Shaping a nanobody against SpoVG

The nanobody covers a stretch of beta strands and adjoining loops on the putative septation protein SpoVG from an Acidobacteriota bacterium, a surface that mixes nonpolar side chains with charged ones. All structures and binding outcomes here are computed predictions, and none comes from an assay.

Target sequence: MEITDVKVIPVEDEKLKAFVSIVFDQCFVVTDIKVIHGPKGLFVSMPSKKRKDGTFKDIAHPLNNQMRQYLEEKVLTVYRQQVAGQAPTPAAPPGGAAPSGSPQGSGGGAGPSSGPEQAPSS

Starting nanobody: QVQLQESGGGLVQAGGSLRLSCAASGIKGIILNVAWYRQTPGKQRERIAIIMTSGTTHYVDSVKGRFTISRDDAKNTMYLQMNSLIPEDTAVYYCNLLGLLEGKFSDFWGRGTQVTVSS

Modelled complex:
């Protein structure tokens, strides 16, 4: 089972650093994954549901350490690359460009240096 | 073929309210996230609000408590309610859609709508 696409959406927060969605084998998606700044650095939090007793249970998660490490490294690599790149606004029209003579997207619409918010493929 | 069209922008006095709408057409695949961005001249586009399929939202600090993002998946439309507007909110506002089709993520963008807040 392989990760075939990753979307990282960074946020400005002390602890919550990003929302993440992952595609496995081009045919299965897991959403609401998070990058969290914990005491020992960044880690990946799987989607969870609050139970009636107030505890949280992961609704999707790796079943072994090998898969957990693979998933975490893949996500954190994409996250670090994206924040290190100081992702410029997607100024180039990714298809729905502002058409006006002074559209903010067109003014900053020199082609984006990389695909805007699309997760890089593997 | 995916097209996003923003509406509801305009000129408003400080302290006032606006509601932005974004209508999507030509959607193929699944809509995962919808977001609002804004851009002032000379600055990069900034995401100010996002809402997931799960209903989870996130706002930048400068708009928390004043702006509310929502989505109506039956109408393929998303909204931004903007209250207690201040001149610093003056910008072009863009809607953004994250889609998933045939195992690949794609972003779609609207044309933008101007919001001007006068003091």
């Amino acid at each position: 089972m392989e990760i075939t696409d990753v979307k990282v959406i960074p946020v400005e927060d002390e602890k919550l650093k990003a929302f993440v969605s992952i595609v496995f084998d081009q045919c299965f998606v897991v959403t609401d994954i998070k990058v969290i700044h914990g005491p020992k650095g960044l880690f990946v939090s799987m989607p969870s549901k609050k139970r009636k007793d107030g505890t949280f249970k992961d609704i999707a998660h790796p079943l072994n350490n090998q898969m957990r490490q693979y998933l975490e490294e893949k996500v954190l690599t994409v996250y670090r690359q994206q924040v290190a790149g100081q992702a410029p606004t997607p100024a180039a029209p990714p298809g729905g460009a502002a058409p006006s003579g002074s559209p903010q997207g067109s003014g900053g619409g020199a082609g984006p240096s990389s695909g805007p918010e699309q997760a890089p493929s593997s | 073929q995916v097209q996003l069209q923003e509406s509801g922008g305009g000129l408003v006095q400080a302290g006032g309210s606006l509601r932005l709408s974004c209508a999507a057409s030509g959607i193929k695949g699944i809509i995962l996230n919808v977001a609002w961005y804004r851009q002032t001249p000379g600055k990069q586009r900034e995401r100010i609000a996002i809402i997931m399929t799960s209903g989870t939202t996130h706002y930048v600090d400068s708009v928390k408590g004043r702006f509310t993002i929502s989505r109506d998946d039956a109408k393929n439309t998303m909204y931004l309610q903007m209250n207690s507007l201040i001149p610093e909110d003056t910008a072009v506002y863009y809607c953004n859609l994250l889609g998933l089709l045939e195992g690949k993520f794609s972003d779609f963008w609207g044309r933008g709508t101007q919001v001007t807040v006068s003091s």

Residues are numbered sequentially along each chain, without an antibody scheme, and belong to the nanobody unless marked as the target's. Each mutant is made from and compared with the parent sequence, the best design so far, initially the one above.

What do G103E and F105G do together in CDR3? The mutant ranks far lower. F105 lay against target D5, V6, K7, S21, V23 and V29, with a backbone hydrogen bond to target D5, while G103 only grazed the surface. The mutant cannot be placed reliably. Losing the ring is a plausible cause, though the new glutamate could also be repelled by target D5.

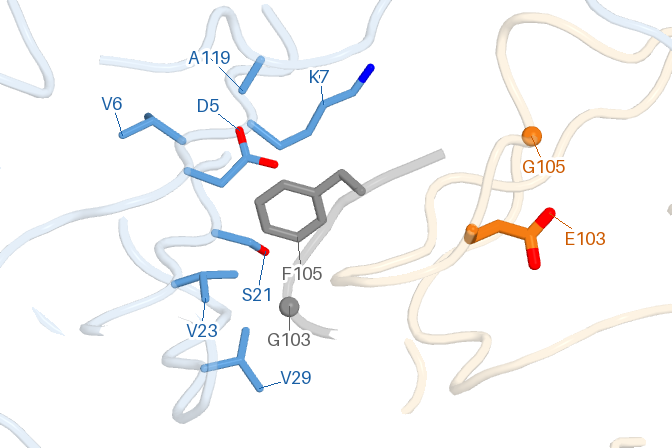
F105G and G103E overlaid on the parent's pose near target D5, K7 and V23, with old side chains gray, new ones orange and target residues blue. The close-ups each come from a single predicted structure, whose polar contacts are dashed; only those that persist from model to model count as bonds in the text.

How does CDR2 take M52R with S54Y? The modelled interaction gets weaker. R52 keeps methionine's contact with target F19 and adds a hydrogen bond to the backbone of target V20. Y54, however, gives up serine's hydrogen bond to target D32 and merely brushes target T31. The binder moves, and neither substitution can be blamed alone.

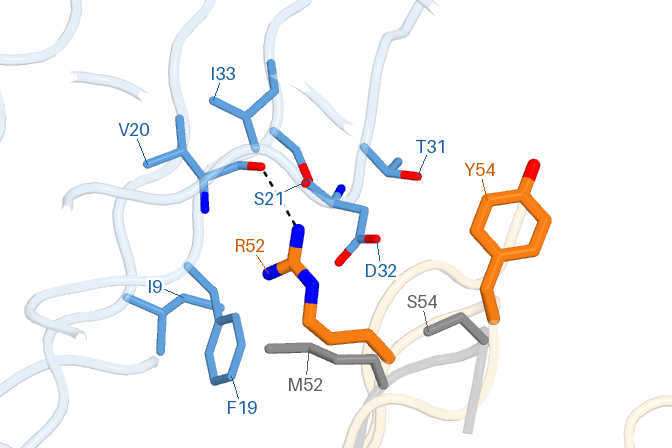
M52R and S54Y near target F19, V20, T31 and D32.

What about F105S with S106N, in CDR3? This pair ranks far lower. S105 keeps the backbone hydrogen bond to target D5 and adds another bond to it, but loses all the ring's packing. Position 106 has no lasting contact either way. Polar bonds seem a poor replacement for covering the target's valines.

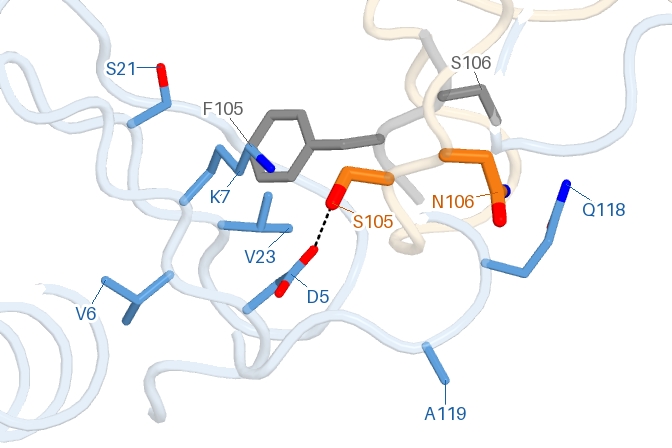
F105S and S106N near target D5, V6, K7 and V23.

Does pairing I50V in CDR2 with N96S in CDR3 matter? It is expected to hurt. I50 rested on target I9, whereas the shorter valine meets target F19 in an adjusted pose. Position 96 makes no stable contact in either form, so any effect there is probably indirect.

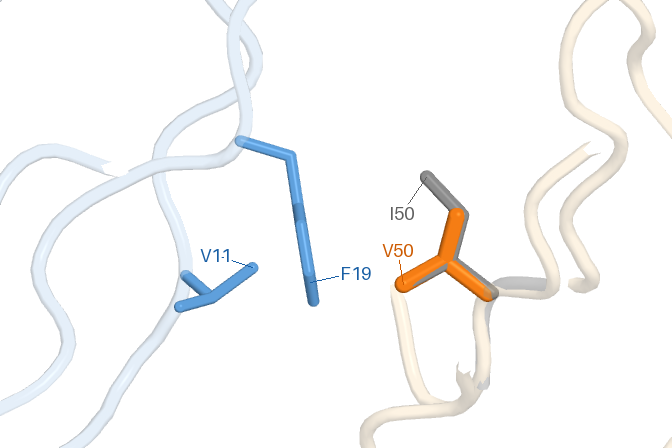
I50V near target V11 and F19, with the parent overlaid on the new pose.

Where do S54I, L98I, G103V and S106R lead? The mutant falls far below the parent sequence. I54 trades the hydrogen bond to target D32 for simple contact, I98 adds target I9 to its contact with target K7, V103 meets target Q26, and R106 finds no regular partner. Meanwhile F105 loses its backbone bond to target D5, so the added packing may come at the cost of the loop's alignment.

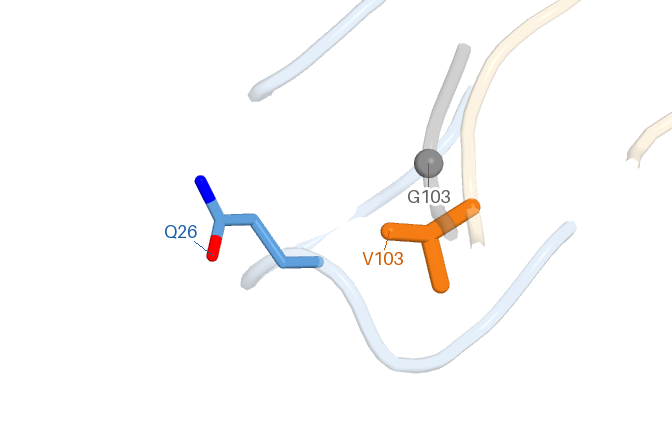
G103V beside target Q26, with the parent overlaid on the new pose.

What does F105G do alone? The modelled interaction gets much weaker. Glycine only skims target D5 and K7, the binder moves, and D107 loses its salt bridge to target K7. This isolates position 105, whose side chain apparently both covers the strands and steadies neighbouring contacts.

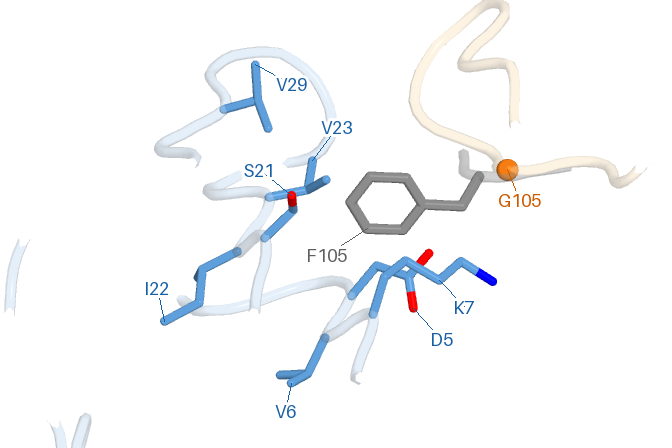
F105G near target D5, V6, K7, S21, V23 and V29.

How do M52R, H58L, L100Q and D107R fare? They are expected to hurt greatly. Previously M52 touched target F19, H58 target V11 and F19, and L100 target V29, while D107 paired with target K7. No dependable arrangement emerges afterwards. Arginine facing that lysine could be repulsive, but it is only one candidate cause.

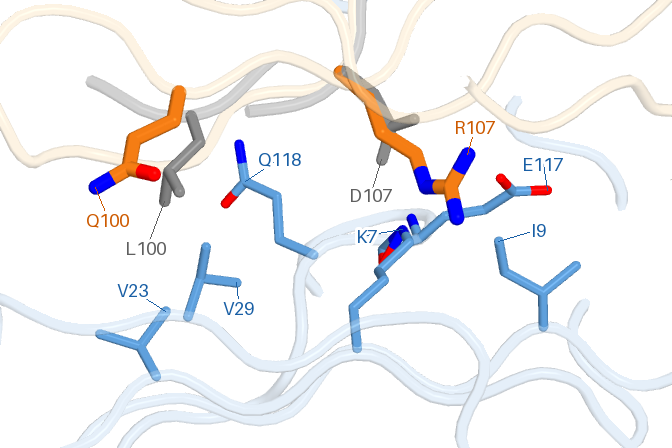
D107R and L100Q overlaid on the parent's pose near target K7 and V29.

What follows from N33P in CDR1 with L100R, G103K and F105W? The mutant ranks lower. P33 sits closer against target I9, and K103 remains peripheral. R100 leaves target V29 for a salt bridge to target D5 and a hydrogen bond to target Q26. W105 still hydrogen-bonds to target D5 but misses target V6 and V29, and D107 loses its salt bridge. The new contacts seem not to repay the lost ones.

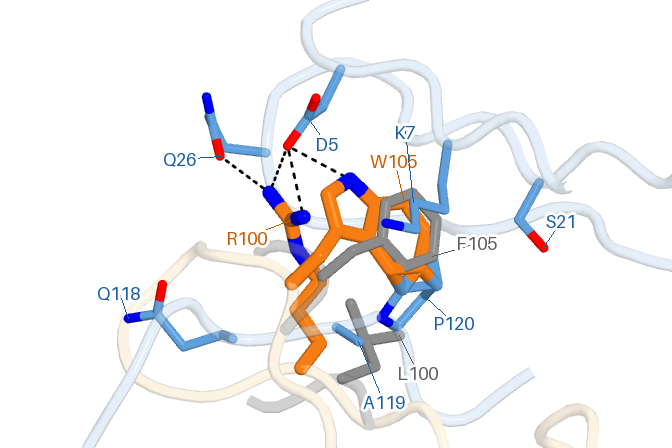
F105W and L100R near target D5, K7, S21 and Q26.

And S106I by itself? It is expected to help. Neither serine nor isoleucine holds a contact with the target, so the contacts do not explain the gain. The binder settles differently, perhaps because a branched side chain restricts CDR3. S106I joins the parent sequence.

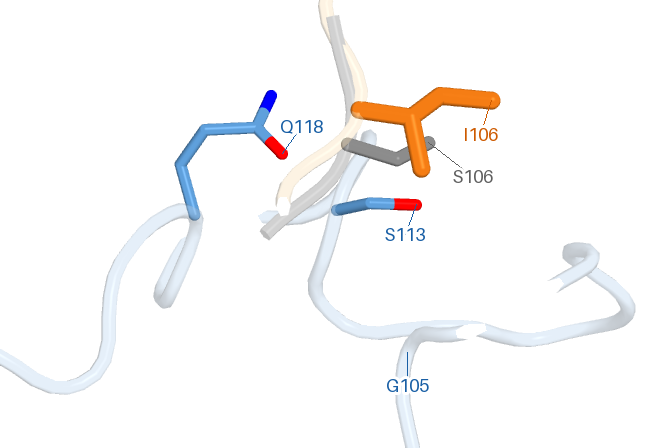
S106I with target G105, S113 and Q118.

What comes of H58V in CDR2 with L101E in CDR3? The modelled interaction gets stronger. Valine keeps histidine's contacts with target V11 and F19, and may suit these nonpolar partners better. Position 101 stays clear of the target. S54 loses its hydrogen bond to target D32, so that bond appears dispensable. Both substitutions are carried forward.

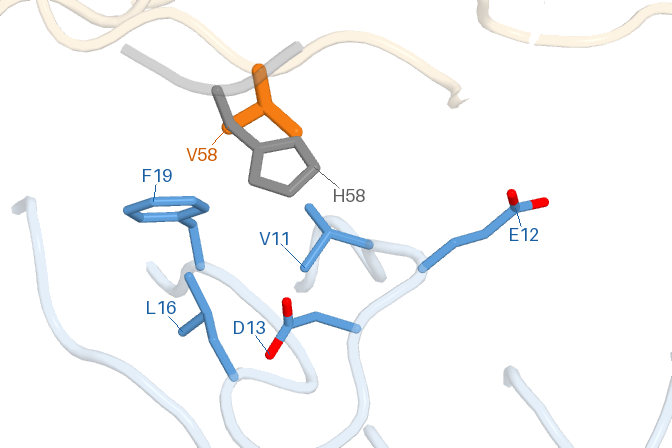
H58V near target V11, L16 and F19.

What is the effect of L98G, L100M, F105G and D107S? The mutant ranks far lower and has no trustworthy placement. L98 and D107 had engaged target K7, L100 target V29, and F105 its broad patch, now including target I22. Shrinking three of these side chains probably removes most of CDR3's grip.

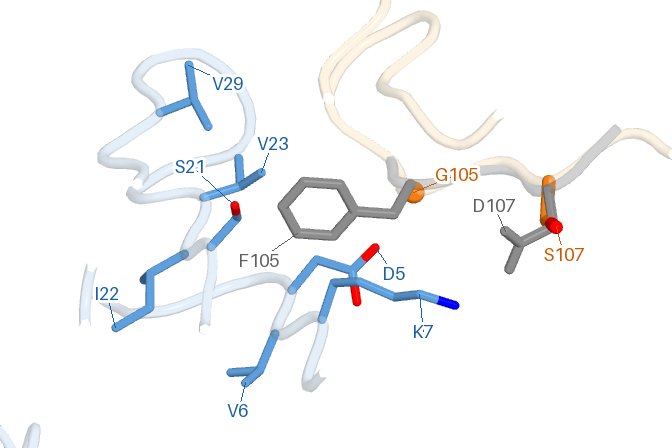
F105G and D107S overlaid on the parent's pose near target D5, K7 and V23.

How do K104R and F105L compare with the parent sequence? The modelled interaction gets much weaker. Either basic residue at 104 only grazes target D5. L105 retains the backbone bond and most of the packing, losing target I22 and V29. The binder adopts a different pose, and these modest local changes do not readily explain so large a drop.

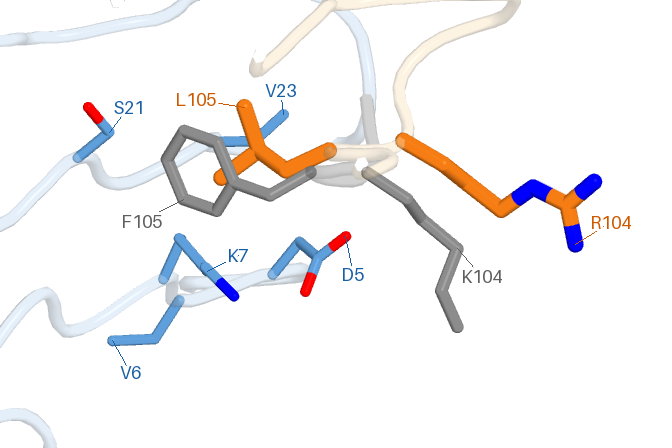
F105L and K104R near target D5, K7 and V23, with the parent overlaid on the new pose.

What happens with S54G, L100V, E102R and F105L? This set is expected to hurt. Position 54 stays marginal to target D32, and position 102 has no lasting partner. V100 and L105 both let go of target V29, which L32 in CDR1 now reaches, perhaps as incomplete compensation.

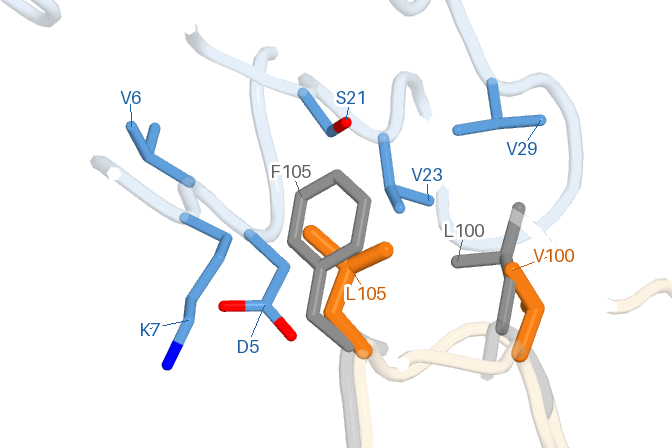
F105L and L100V near target V23 and V29, with the parent overlaid on the new pose.

And with M52P, L100V, E102R and F105L? The mutant ranks higher. P52 preserves the contact with target F19, V100 holds target V29, and R102 stays free. L105 keeps the backbone bond and the packing except at target I22 and V29. T53 gains a backbone hydrogen bond to target D32, L32 meets target T31, and I50 reaches target F19 as T56 leaves it. This differs from the previous mutant only in having P52 and retaining S54, which suggests that CDR2's shape decides the difference. All four substitutions enter the parent sequence.

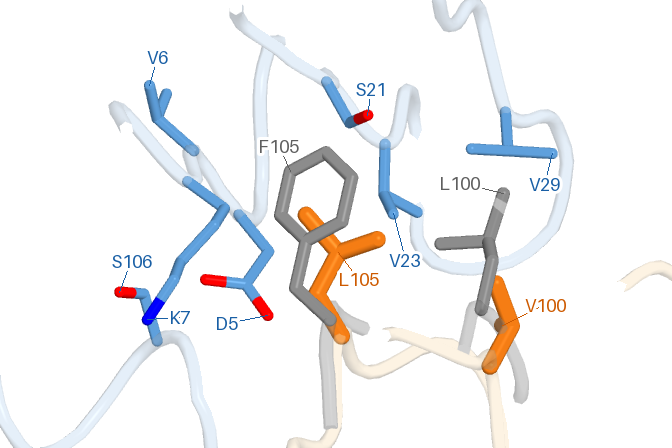
F105L and L100V near target D5, V23 and V29, with the parent overlaid on the new pose.

Where do S54Y, G103H, K104P and L105M rank? They come far lower. Y54 loses serine's backbone bond to target D32, and H103 drifts from target V23 and Q26 towards target S122. P104 gains a backbone bond to target K7 and contact with target V29, but M105 loses target S21 and the backbone bond to target D5. T53 also releases target D32, and I50 leaves target I9, so both loops appear displaced.

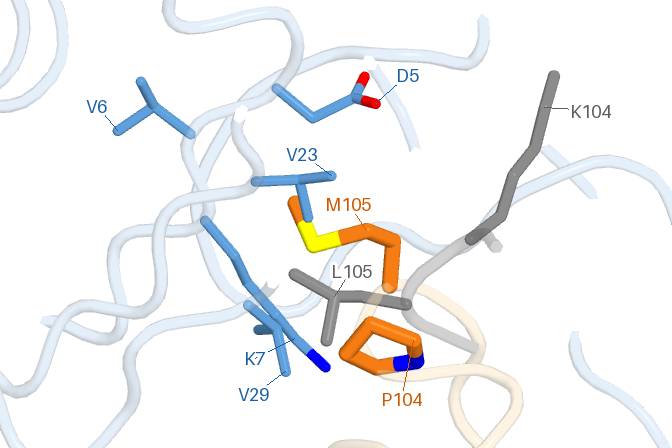
L105M and K104P near target D5, K7 and V29, with the parent overlaid on the new pose.

What do L32Q, I50V, T53Y and L105I do? The modelled interaction gets much weaker. Q32 adds hydrogen bonds to target S21 and T31, but V50 loses target I9. Y53 keeps only the backbone bond of threonine's bonds to target D32. I105 retains its backbone bond and gains target I22, yet stops packing against target D5 and V6. Poorer shape matching may outweigh the new polar contacts.

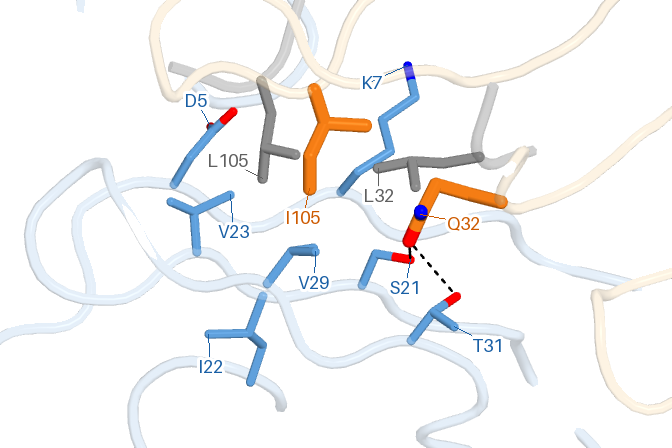
L105I and L32Q near target D5, K7, S21 and T31.

The best design overall carries M52P, H58V, L100V, L101E, E102R, F105L and S106I. It ranks far higher than the start, with a confidently predicted interface.

Its sequence: QVQLQESGGGLVQAGGSLRLSCAASGIKGIILNVAWYRQTPGKQRERIAIIPTSGTTVYVDSVKGRFTISRDDAKNTMYLQMNSLIPEDTAVYYCNLLGVERGKLIDFWGRGTQVTVSS

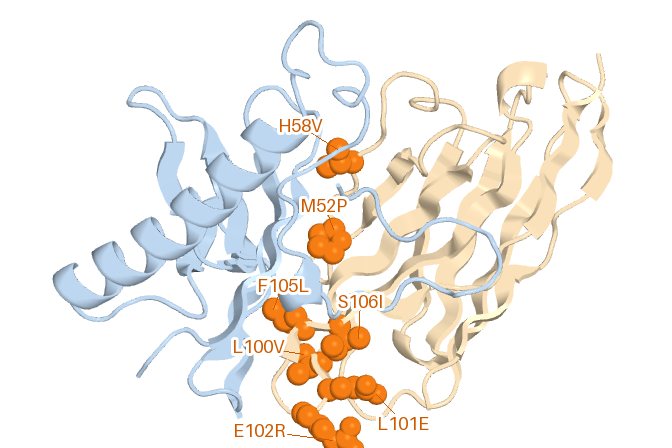
The final complex, with the target pale blue, the binder pale orange and side chains that differ from the start as orange spheres.

The predictions favor a substantial hydrophobic side chain at 105, covering target V6, K7, S21 and V23 while its backbone bonds to target D5. Phenylalanine serves, as does leucine in the final design's setting. Around it they favor a nonpolar residue at 100 against target V29, and L98 and acidic D107 at target K7. Isoleucine at 106 helps without a steady contact.

In CDR2 they favor nonpolar I50, P52 and V58 over target I9, V11 and F19, with small polar T53 and S54 bonding to target D32. Framework R47 and R45 add hydrogen bonds to the backbone of target P10 and P116.

The clearest thing to avoid is glycine or serine at 105. Valine at 50, bulky residues at 54 and replacements of D107 also appear only in lower-ranked mutants, though always alongside other substitutions. New hydrogen bonds do not rescue those mutants that give up their nonpolar packing.